The target was a bacterial homeodomain phBC6A51-type domain-containing protein.

Target sequence: MTEVVEMTKAVKTRQLSIEQENAIDLLLMGKSDREVAEAVGVTRQTVWEWRNRNPDFIAALNARRQELWGAQVERLRQLVAKAVDVLEEDLHQNADAKLRQAAAVHILRAVGLYGTDLRPTGHTDPEEIEAERKNDELFKELMLQLS

Starting minibinder sequence: QEEELREALQQFLKDNEEAQSLEERIEEEGGDYEEEDKLFYLQMKAISSAIEVLEIIEEIHKNQ

All structures and effects on binding described here were computed, and none was measured in an experiment.

## Step 1: Glu58→Ile

Glu58, near the end of the binder's second helix, formed a salt bridge with target Lys82. The Glu58→Ile substitution deserved attention because it greatly improved predicted binding.

The isoleucine packed against target Lys82 and Ala83. Nearby, binder Ile57 reached target Leu87, and binder His61 gained a hydrogen bond to target Asp90. Covering alanine and the hydrocarbon stem of lysine was probably worth more than the ion pair. This variant became the working design.

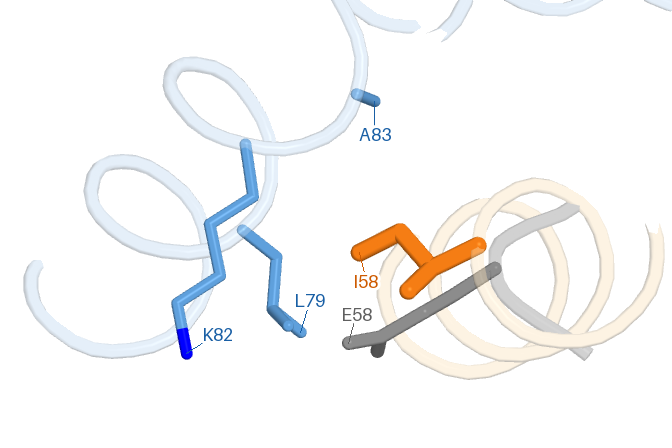
Glu58→Ile beside target Leu79, Lys82 and Ala83, with the old side chain in gray, the new one in orange and target residues in blue. These views use one predicted model apiece and draw its polar contacts as dashes; the description keeps to bonds found in a majority of the models.

## Step 2: Gln43→Gly

Gln43, in the binder's second helix, lay against target Trp69 and Tyr114. Owing to Gln43→Gly, the modelled complex strengthened.

Glycine only grazed those rings, but binder Phe40 now met target Pro120, and binder Ala50 met target Leu76. Removing a polar side chain from between the partners may have let the helix settle more snugly. The substitution was carried forward.

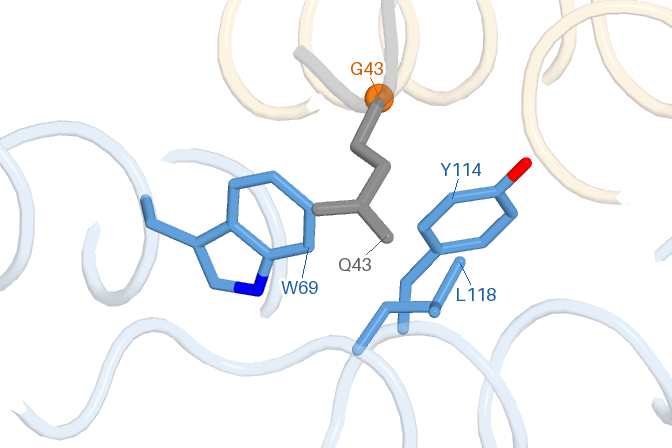
Gln43→Gly with target Trp69, Tyr114 and Leu118.

## Step 3: Leu54→Ala

Farther along the same helix, Leu54 contacted target Leu79, Val80 and Ile107. The Leu54→Ala variant was predicted to bind more tightly than the working design.

Alanine retained only Leu79. However, binder Ile47 gained target Leu76, while binder Ile57 exchanged target Arg100 for Ala83 and Ala103. The leucine may have been too bulky for its neighbors to fit well, despite its suitable chemistry. Ala54 joined Gly43 and Ile58 in the working design.

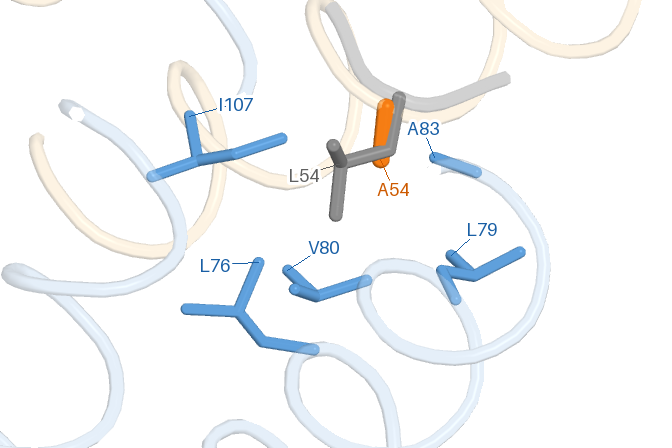
Leu54→Ala with target Leu76, Leu79, Val80, Ala83 and Ile107.

## Step 4: Asn16→Ala

Asn16, in the binder's first helix, formed a hydrogen bond with target Tyr114. With Asn16→Ala installed, the design was predicted to be an inferior binder.

Alanine scarcely reached the tyrosine, and binder Ala19 lost contact with it too. A methyl group cannot replace the hydrogen bonding of an amide, which likely explained the decline. Asn16 was retained.

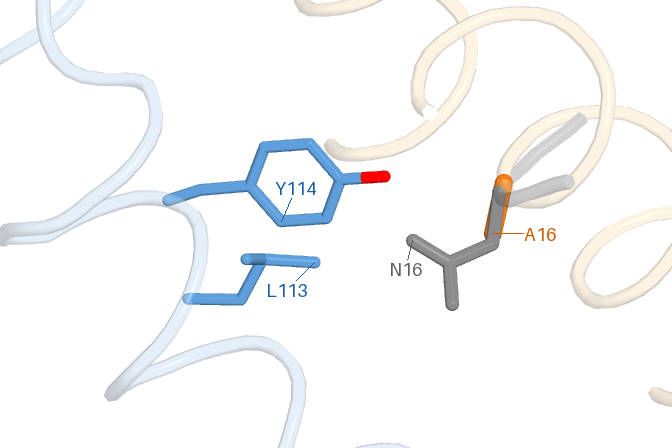
Asn16→Ala with target Leu113 and Tyr114.

## Step 5: Lys38→Arg

Lys38, early in the binder's second helix, had no persistent contact with the target. After Lys38→Arg, the computed affinity was about the same.

Arginine found no lasting partner either, so exchanging these positive residues presumably mattered little to the interface. The working design kept lysine.

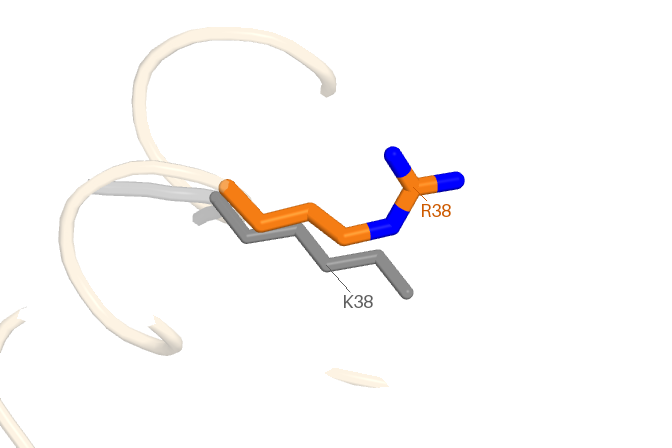
Lys38→Arg, with no target residue near enough to be drawn.

## Step 6: Ile58→Leu

Binder Ile58, introduced in the first step, rested against target Lys82 and Ala83. Ile58→Leu was instructive because it left predicted binding essentially unmoved.

Leucine kept these partners and added target Val86, while binder Glu55 lost contact with target Leu79. The site appeared to reward a nonpolar side chain of this size regardless of its branching. Ile58 stayed.

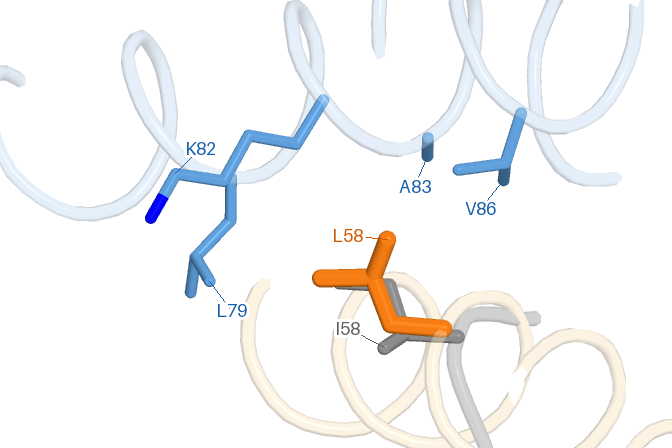
Ile58→Leu with target Leu79, Lys82, Ala83 and Val86.

## Step 7: Phe40→Asp

Phe40, in the binder's second helix, nestled among target Leu28, Arg65, Trp69 and Pro120. Owing to Phe40→Asp, the modelled complex weakened greatly.

Aspartate formed a salt bridge with Arg65 but lost the ring's other partners. Binder Tyr33 also lost its hydrogen bond to target Asp33 and its contact with target Trp48. A short, charged group probably left this largely nonpolar pocket unfilled, and the ion pair could not compensate. The substitution was discarded.

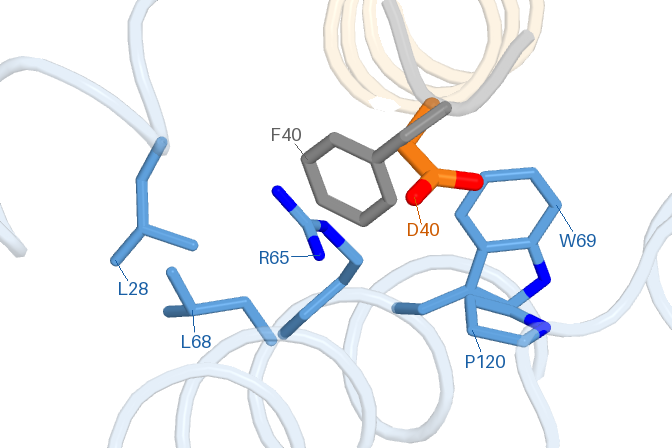
Phe40→Asp with target Leu28, Arg65, Leu68, Trp69 and Pro120.

## Step 8: Ile51→Met

Ile51, in the middle of the binder's second helix, touched target Arg75, Leu76 and Leu79. The Ile51→Met variant was expected to bind about as tightly as the working design.

Methionine contacted the same residues, suggesting that a flexible nonpolar chain could cover this patch as well as a branched one. Isoleucine remained in place.

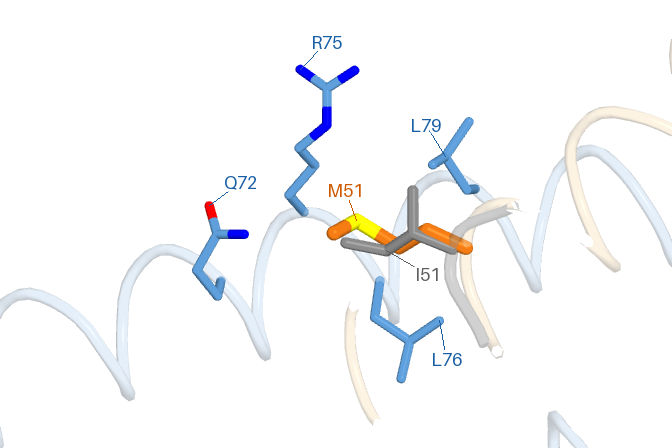
Ile51→Met with target Gln72, Arg75, Leu76 and Leu79.

## Step 9: Asp37→Gly

Asp37, early in the binder's second helix, formed salt bridges with target Arg51 and Arg65 but also lay near the negative charge of target Asp33. With Asp37→Gly installed, the design was a roughly equivalent binder in the predictions.

Glycine merely brushed target Gly30, Arg51 and Arg65. New hydrogen bonds joined the backbone of binder Tyr33 to target Arg51, and binder Glu34 to the backbone of target Asp33. Together with relief from charge repulsion, these may have offset the lost salt bridges. Asp37 was kept.

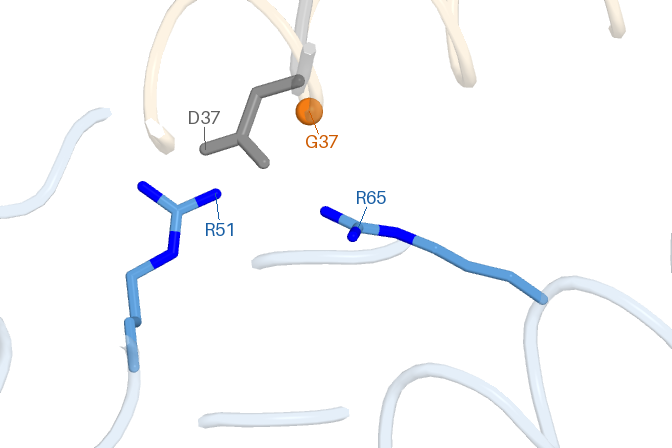
Asp37→Gly with target Arg51 and Arg65.

## Step 10: Ile51→Val

Binder Ile51 still lay against target Arg75, Leu76 and Leu79. After Ile51→Val, the predicted affinity was essentially unchanged.

The shorter valine lost Arg75 but held on to the leucines, which suggested that the arginine contact contributed little. The substitution was not adopted.

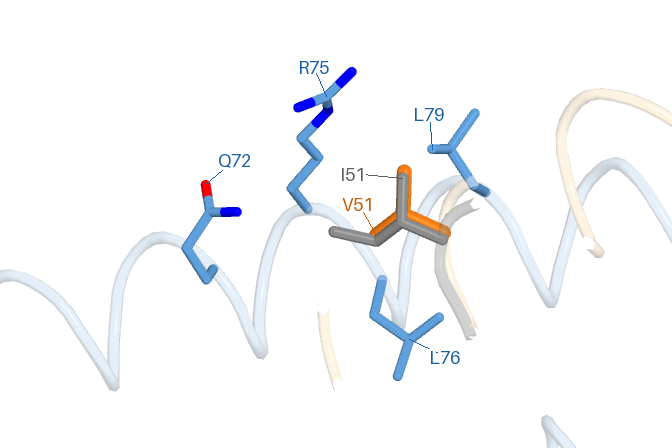
Ile51→Val with target Gln72, Arg75, Leu76 and Leu79.

## Step 11: Gln20→Val

Gln20, in the binder's first helix, leaned on target Leu113. Gln20→Val merited a look because it made no appreciable difference to computed binding.

Valine made only glancing contact with the leucine. Although nonpolar, it was perhaps too short to exploit that neighbor, and the original contact seemed dispensable. The working design retained glutamine.

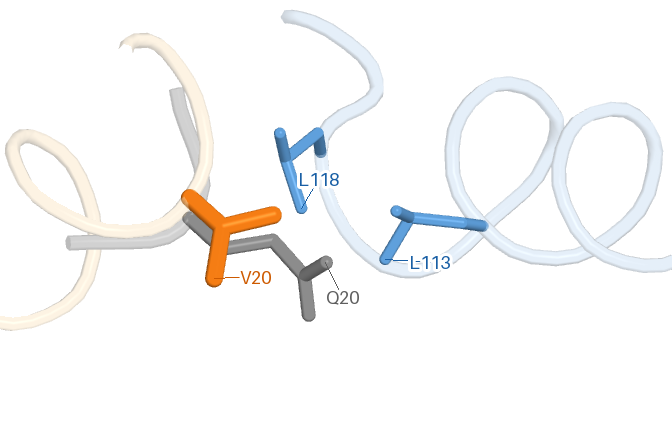
Gln20→Val with target Leu113 and Leu118.

## Step 12: Ile60→Glu

Ile60, near the binder's C-terminus, packed against target Arg100. Owing to Ile60→Glu, the complex was predicted to weaken.

Glutamate formed a salt bridge with that arginine, but binder Ile57 lost target Ala103 and Ala104, and binder His61 no longer packed against target Asp90. The ion pair probably failed to repay the lost packing and the cost of removing water from its charges. Ile60 was kept.

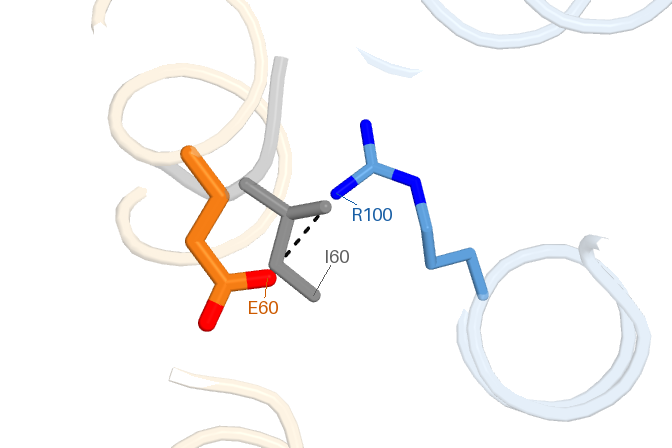
Ile60→Glu with target Arg100.

## Step 13: Glu52→Arg

Glu52, in the binder's second helix, had no regular partner on the target. The Glu52→Arg variant was computed to bind about as tightly as the working design.

Arginine likewise made no sustained contact, which probably explained why even a charge reversal was tolerated. The substitution was set aside.

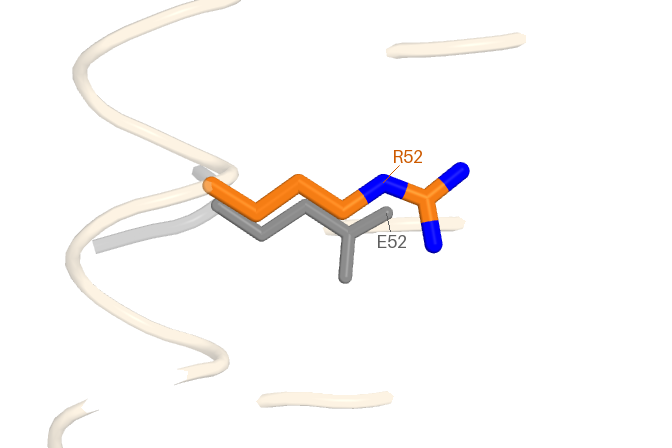
Glu52→Arg, with no target residue close enough to appear.

## Step 14: Ala50→Ile

Ala50, midway along the binder's second helix, sat against target Leu76 and Ile107. With Ala50→Ile installed, the design was expected to be a poorer binder.

Isoleucine kept those contacts and added target His106 and Ala110. Elsewhere, however, binder Ala19, Ile47 and Ile57 lost target Tyr114, Leu76 and Ala103, respectively. The extra bulk may have wedged the helices out of their preferred fit, echoing the preference for alanine at binder position 54. Ala50 stayed.

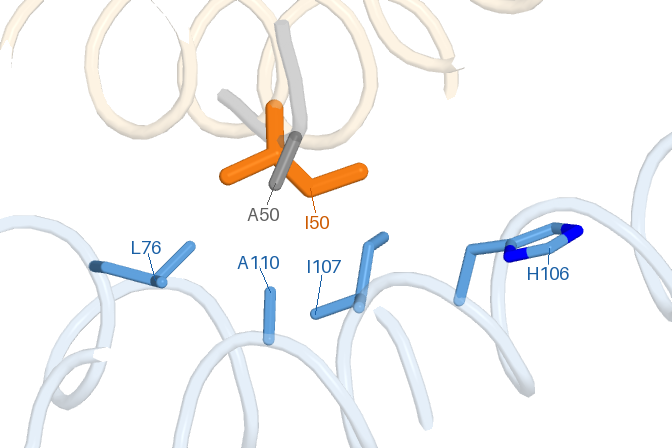
Ala50→Ile with target Leu76, His106, Ile107 and Ala110.

## Step 15: Ile51→Leu

In the working design, Ile51 continued to cover target Arg75, Leu76 and Leu79. After Ile51→Leu, the modelled affinity was much the same.

Leucine preserved all of these contacts. Taken with methionine and valine, it suggested that this site accepted nonpolar side chains of varied shape. The working design was left unchanged.

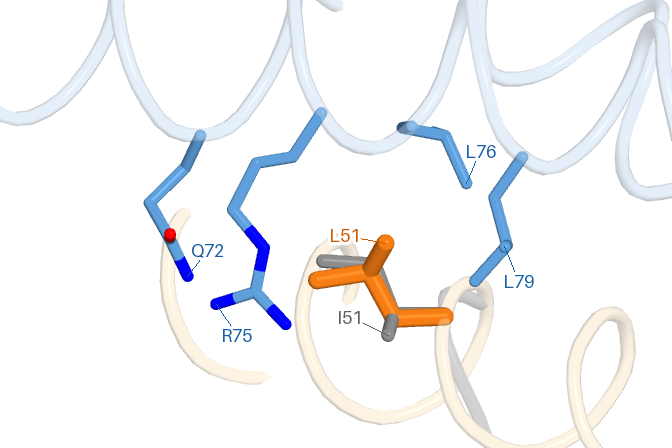
Ile51→Leu with target Gln72, Arg75, Leu76 and Leu79.

## Step 16: Phe40→Met

The ring of binder Phe40 occupied the pocket formed by target Leu28, Arg65, Trp69 and Pro120. Phe40→Met was informative because it severely impaired predicted binding.

Methionine reached Arg65, Trp69 and Pro120 but missed Leu28. As in the aspartate variant, binder Tyr33 lost its hydrogen bond to target Asp33 and its contact with target Trp48. Nonpolar character alone therefore seemed insufficient, and the broad, rigid ring probably both filled the pocket and positioned this end of the helix. Phe40 was retained.

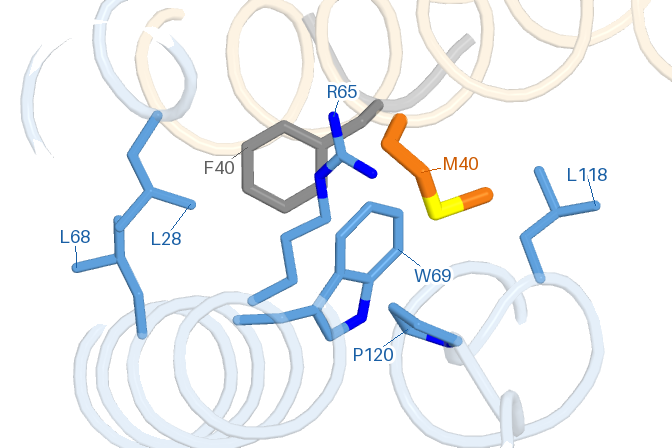
Phe40→Met with target Leu28, Arg65, Leu68, Trp69, Leu118 and Pro120.

## The final design and the target's preferences

The best design was the one reached in step 3, carrying Gln43→Gly + Leu54→Ala + Glu58→Ile. Its predicted binding was far better than that of the starting design, and its interface was modelled with confidence.

Final sequence: QEEELREALQQFLKDNEEAQSLEERIEEEGGDYEEEDKLFYLGMKAISSAIEVAEIIIEIHKNQ

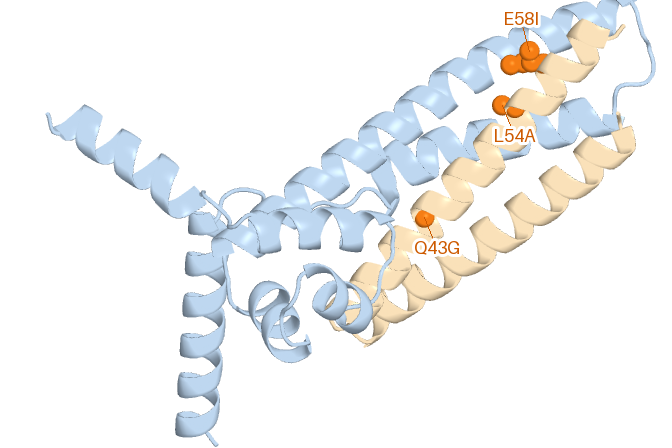
The whole final complex, with the target in pale blue, the binder in pale orange and the side chains that differ from the start as orange spheres.

The predictions favored a largely nonpolar face on the binder's second helix, with large and small side chains in particular places. Position 40 called for phenylalanine against target Leu28, Arg65, Trp69 and Pro120. Isoleucine or leucine suited position 58, and isoleucine suited position 60. Small residues were preferred between these anchors: glycine at 43 and alanine at 50 and 54. On the first helix, the predictions favored Asn16, with its hydrogen bond to target Tyr114.

Binder position 51 accepted every nonpolar residue tried, and positions 20, 37, 38 and 52 tolerated their substitutions. Other binder residues, including Leu9, Phe12, Tyr33, Met44, Ile47, Ile57 and His61, lined the interface but were never varied, so their preferences remained unknown.

The predictions disfavored removing the ring at binder position 40 or the amide at 16, and adding bulk at 43, 50 or 54. They also disfavored glutamate at 58 and 60, where target Lys82 and Arg100 appeared to serve better as packing surfaces than as salt-bridge partners.